# Antibody substitutions against a JAB domain-containing protein

The target was a JAB domain-containing protein from Eubacteriales: MDREKFLVACFNTKNEPVNISVVSIGTLNSSLVHPREVMKTAILSNSNSIMIAHNHPSGSLDPSSEDKNITERLIKACEILGIKLLDHIIIGSNDRYFSFKENLLI

The starting antibody Fv, with its heavy (HC) and light (LC) chains each numbered sequentially, was: VH: EVQLVQSGAEVKKPGESLKISCKGSGYSSIVSSFGWVRQMPGKGLEWMGIIQLYSLDTRYSPSFQGQVTISADKSITTAYLQWSSLKASDTAMYYCARYNRLSSEDPDHWGQGTLVTVSS VL: DIVMTQTPLSSPVTLGQPASISCRSSQSFDPDNPLNYFYWLQQRPGQPPRLLIYEISKRYSGVPDRFSGSGAGTDFTLKISRVEAEDVGVYYCMQRVGPISTFGGGTKVEIK

All structures and binding effects here were predicted by computer, not measured in a laboratory.

## Trial 1: HC R101H and LC Y37Q

With HC R101H and LC Y37Q, the binder was predicted to hold the target about as firmly as before. Histidine kept arginine's packing against target L104 and L105, while its backbone hydrogen bond moved from target N103 to L104. LC Q37 gave up only a faint contact, and HC L102 lost target F100 and L105. The starting design remained the current lead.

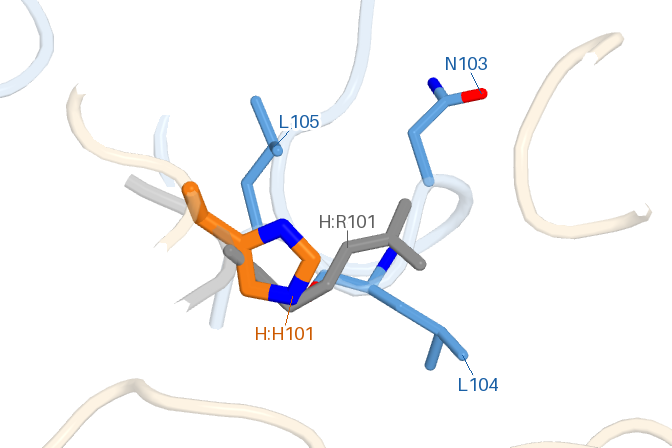
HC R101H is shown with the old side chain in gray, the new one in orange, and target N103, L104 and L105 in blue. The close-ups each come from a single predicted structure, whose polar contacts are dashed; the description keeps to bonds found in a majority of the models.

## Trial 2: HC V31T and LC F38L

The call for HC V31T with LC F38L was that predicted binding stayed roughly flat. Threonine, a polar residue shaped like valine, shifted this CDR-H1 contact from I75 to E72 on the target helix. LC position 38 made no lasting contact either way. Neither substitution was kept.

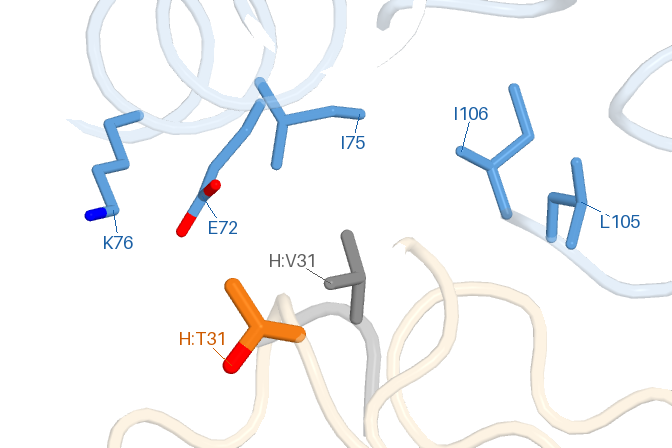
HC V31T is shown with target E72, I75 and K76.

## Trial 3: HC V31F, Q52F and R101W

HC V31F, Q52F and R101W modified the binder together, and its computed affinity fell sharply. The original residues had lain against target I75 and the N103–I106 loop. Three large rings may have crowded that surface, but the variant had no reliable pose to confirm this.

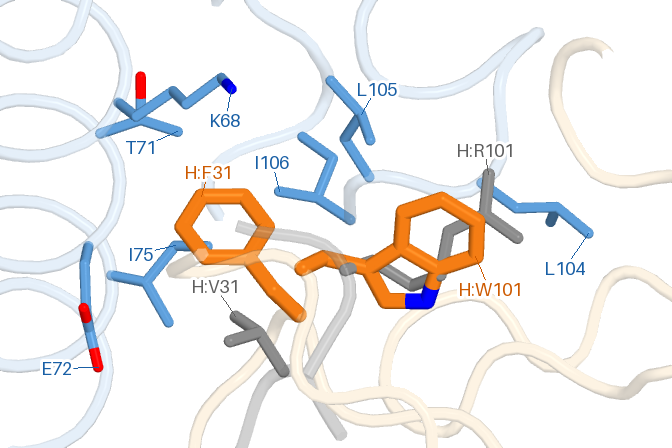
HC V31F and R101W are overlaid on the earlier design's pose, with target I75, L104 and L105.

## Trial 4: HC S29N and Q52T

Under HC S29N and Q52T, the modelled interaction was essentially unaffected, and the current lead stood. In CDR-H2, threonine stayed against target I106 and exchanged packing on L104 for a hydrogen bond to its backbone, plausibly an even trade. HC N29 lost only a glancing contact with target E72.

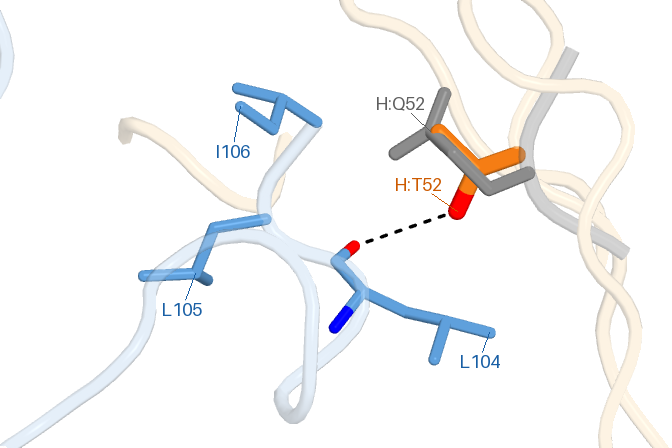
HC Q52T is shown with target L104, L105 and I106.

## Trial 5: HC Y54A and L102D

The variant carrying HC Y54A and L102D was predicted to lose much of its affinity. HC Y54 had covered target I75, E79 and I106 and hydrogen-bonded to the L85 backbone, while HC L102 had met target K68, E72, F100 and L105. No dependable pose emerged. Removing a ring and placing a charge beside nonpolar residues could each have hurt.

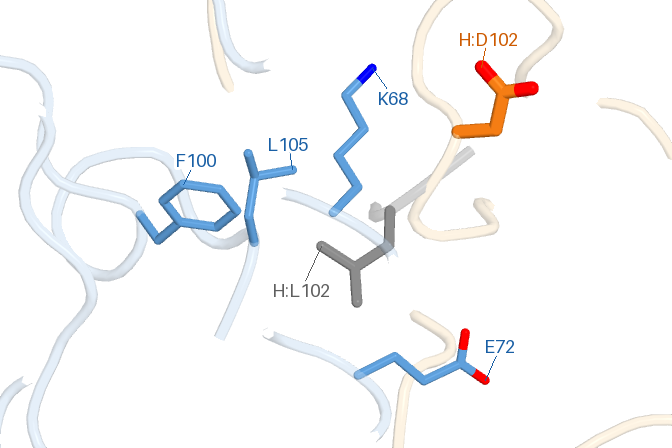
HC L102D is shown with target K68, E72, F100 and L105.

## Trial 6: HC V31T and L102F

With HC V31T and L102F, the binder held the target more firmly in the prediction. In CDR-H3, phenylalanine retained all of leucine's partners and added target T71. HC T31 only grazed the helix, and HC I50 gained contact with target L104.

The broader ring probably fitted better between the target's helix and loop, although it was not tested alone. Both substitutions entered the current lead.

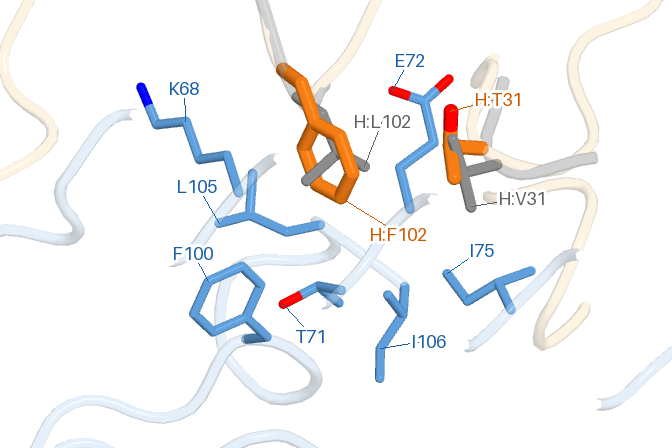
HC L102F and V31T are shown with target K68, T71, E72, I75, F100 and L105.

## Trial 7: HC Q52S and F102L

For HC Q52S with F102L, the call was that predicted binding went down. Leucine retained only target E72 among the ring's partners. Serine bonded to the target I106 backbone but lost glutamine's packing and its bond to target L105. HC Y54 and K74 also let go of target E79, so the cost may have been spread across the interface.

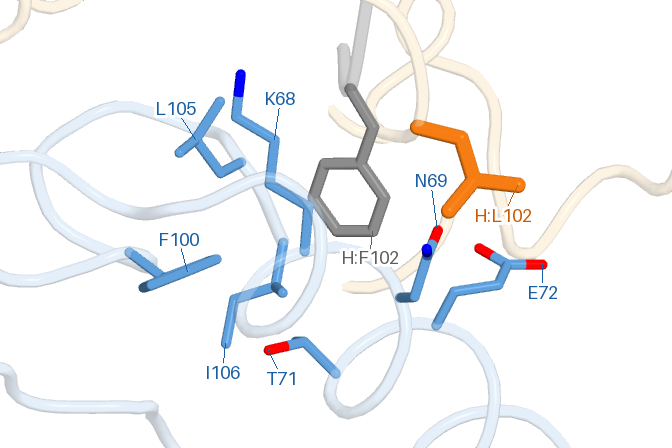
HC F102L is shown with target K68, T71, E72, F100 and L105.

## Trial 8: HC D57R and LC P99Y

Once HC D57R and LC P99Y were introduced, computed affinity fell steeply. Arginine replaced a salt bridge to target K101 with a likely repulsion between positive charges. In CDR-L3, tyrosine merely brushed target N103 and L104, where proline had packed. HC R59 also lost its bond to the target E102 backbone.

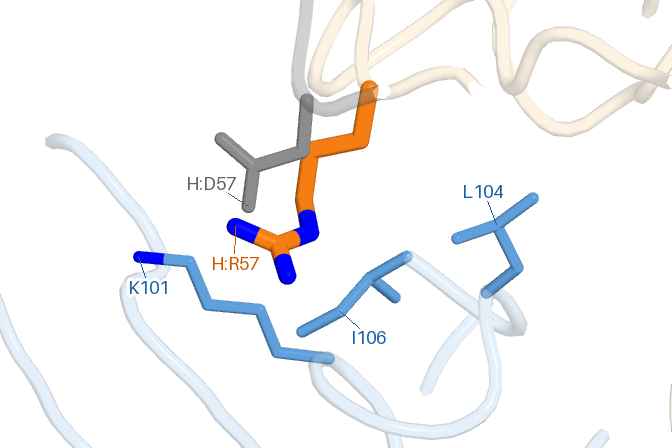
HC D57R is shown with target K101, L104 and I106.

## Trial 9: HC I30V and F102R

Under HC I30V and F102R, binding was predicted to be disfavoured. The shorter valine kept target I75 but lost E79, and arginine only skimmed target K68. HC R101 gained a salt bridge to target E72 and a bond to the K68 backbone, apparently too little to replace the lost packing.

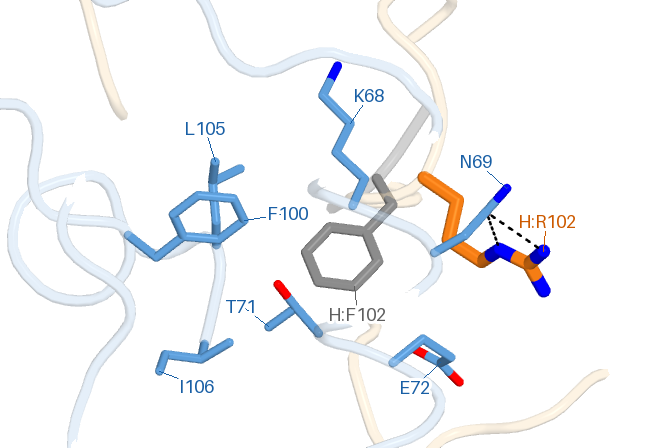
HC F102R is shown with target K68, T71, E72 and F100.

## Trial 10: HC S33Y and R59M

The HC S33Y and R59M variant lost a great deal of predicted affinity and could not be placed with confidence. Methionine's side chain could not donate a hydrogen bond to the target E102 backbone as arginine could. Tyrosine may also have been too large for serine's place beside target L104.

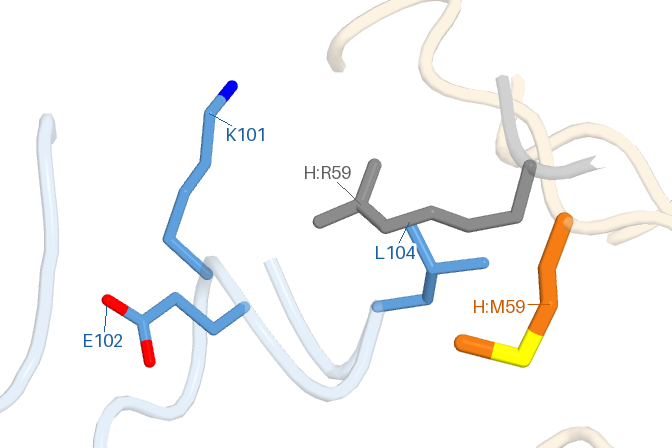
HC R59M is shown with target K101, E102 and L104.

## Trial 11: HC Q52S and R101L

Where HC Q52S and R101L were made, modelled affinity dropped. Serine scarcely reached target L104 and I106 and lacked glutamine's bond to the L105 backbone. Leucine rested on target L104, whereas arginine had met L105. The loss of contacts from HC Y54 and K74 to target E79 may have added to the cost.

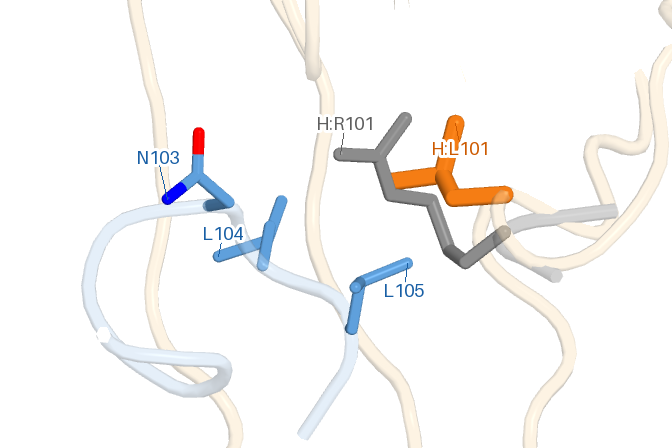
HC R101L is shown with target N103, L104 and L105.

## Trial 12: HC Y54L and R101M

With HC Y54L and R101M, the binder was expected to hold the target far less firmly. Leucine offered neither tyrosine's flat ring for target I75 and I106 nor a hydroxyl for the L85 backbone. Without a trustworthy pose, methionine's effect near target L105 remained unknown.

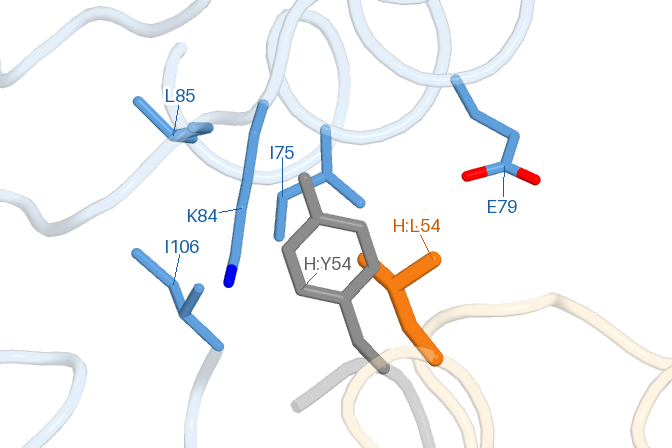
HC Y54L is shown with target I75, E79, L85 and I106.

## Trial 13: HC S33V and R101Y

The call for HC S33V with R101Y was little change in predicted binding. Valine, like serine, hardly met target L104. Tyrosine kept target L105 and added L104, while LC P99 lost target N103, perhaps cancelling the gain. The current lead stayed.

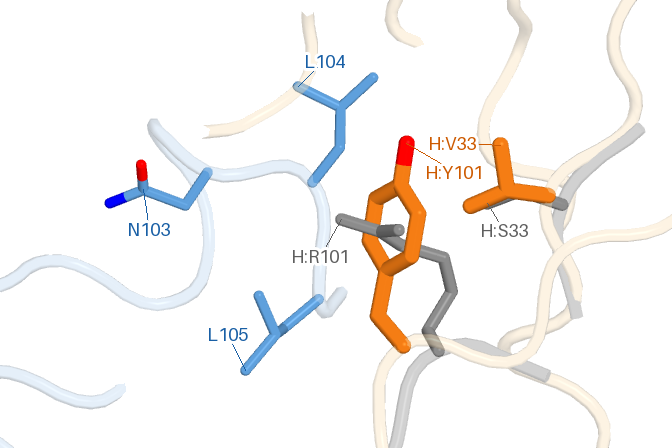
HC R101Y and S33V are shown with target N103, L104 and L105.

## Trial 14: HC Q52S, HC R101Y and LC F38L

When HC Q52S, HC R101Y and LC F38L were combined, computed affinity rose, and all three entered the current lead. Tyrosine now reached target K68 and F100 as well as L105. HC S52 traded glutamine's contacts for a bond to the target I106 backbone, and HC S33 gained one to the target L104 backbone. LC L38 had no steady contact to explain any role.

Each substitution had appeared earlier without a gain, which suggested that their value depended on the residues around them.

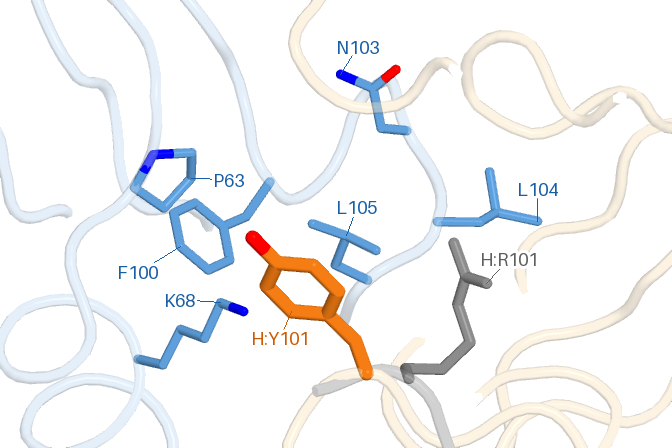
HC R101Y is shown with target K68, F100 and L105.

## Trial 15: HC S33N, D57N and E105S

Under HC S33N, D57N and E105S, the modelled interaction was disfavoured. HC N33 preserved the bond to target L104, and HC position 105 had no stable contact before or after. The likeliest cost was the salt bridge to target K101, which neutral HC N57 could not form.

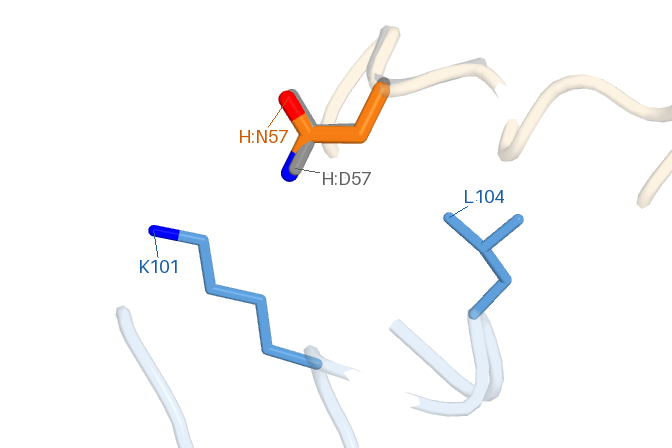
HC D57N is shown with target K101 and L104.

## Trial 16: HC T31R, HC Y54L and LC P99H

The variant with HC T31R, HC Y54L and LC P99H suffered a large loss of predicted affinity. The replaced residues had together covered target I75, L85, N103, L104 and I106, and no convincing pose remained. Losing the tyrosine was again a suspect, though either of the other, bulkier replacements could have contributed.

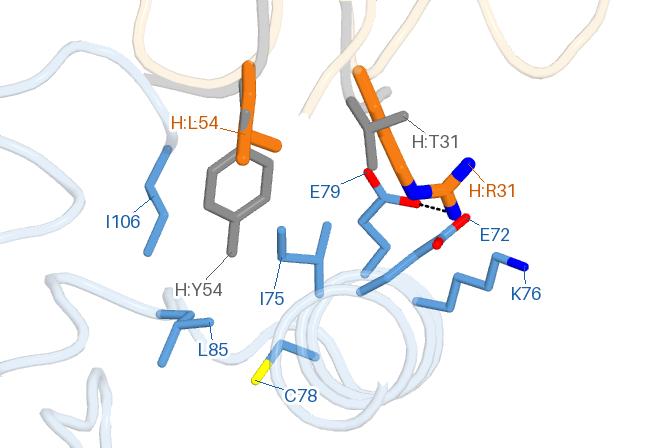
HC Y54L and T31R are shown with target E72, I75, E79, L85 and I106.

## Trial 17: HC Y54N, HC F102Y and LC P34D

Where HC Y54N, HC F102Y and LC P34D were made, predicted affinity plunged. Asparagine kept target I106 but lost I75 and L85. In CDR-L1, aspartate gave up proline's packing against target L61, D62, P63 and F98, possibly repelled by D62. HC Y102 retained the helix contacts and bonded to the target L105 backbone, making it a less likely cause.

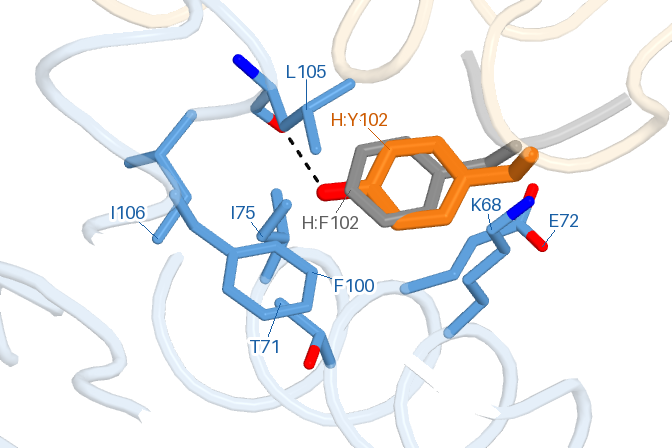
HC F102Y is shown with target K68, T71, E72, I75 and L105.

## The final design

The best design came from trial 14 and carried HC V31T, Q52S, R101Y and L102F with LC F38L. It was predicted to bind far better than the start, with moderate confidence in its modelled interface.

Its sequence was: VH: EVQLVQSGAEVKKPGESLKISCKGSGYSSITSSFGWVRQMPGKGLEWMGIISLYSLDTRYSPSFQGQVTISADKSITTAYLQWSSLKASDTAMYYCARYNYFSSEDPDHWGQGTLVTVSS VL: DIVMTQTPLSSPVTLGQPASISCRSSQSFDPDNPLNYLYWLQQRPGQPPRLLIYEISKRYSGVPDRFSGSGAGTDFTLKISRVEAEDVGVYYCMQRVGPISTFGGGTKVEIK

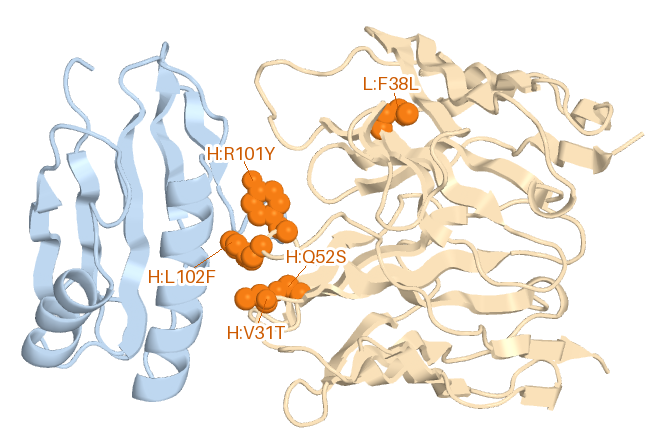
The final complex is shown with the target in pale blue, the binder in pale orange and the substituted side chains as orange spheres.

## What this target wanted from a binder

The predictions favoured aromatic side chains between the target's K68–E79 helix and its F100–I106 loop. HC Y54, Y101 and F102 each touched both, and HC Y54 also bonded to the target L85 backbone.

Around those rings, the favoured design offered hydrogen bonds to the loop's backbone from HC S33, S52, S55 and R59, although serine at HC 52 succeeded in only one combination. It matched charges by pairing HC D57 with target K101, HC K74 with target E79, and LC D32 with target R96. Nonpolar HC I30 and LC P34, L35 and P99 completed the packing.

The predictions argued against replacing HC Y54 with smaller residues, putting a charge at HC 102, removing the negative charge at HC 57, or adding several bulky rings at once. All of these were tested in combinations, so the blame on any single position remained an inference.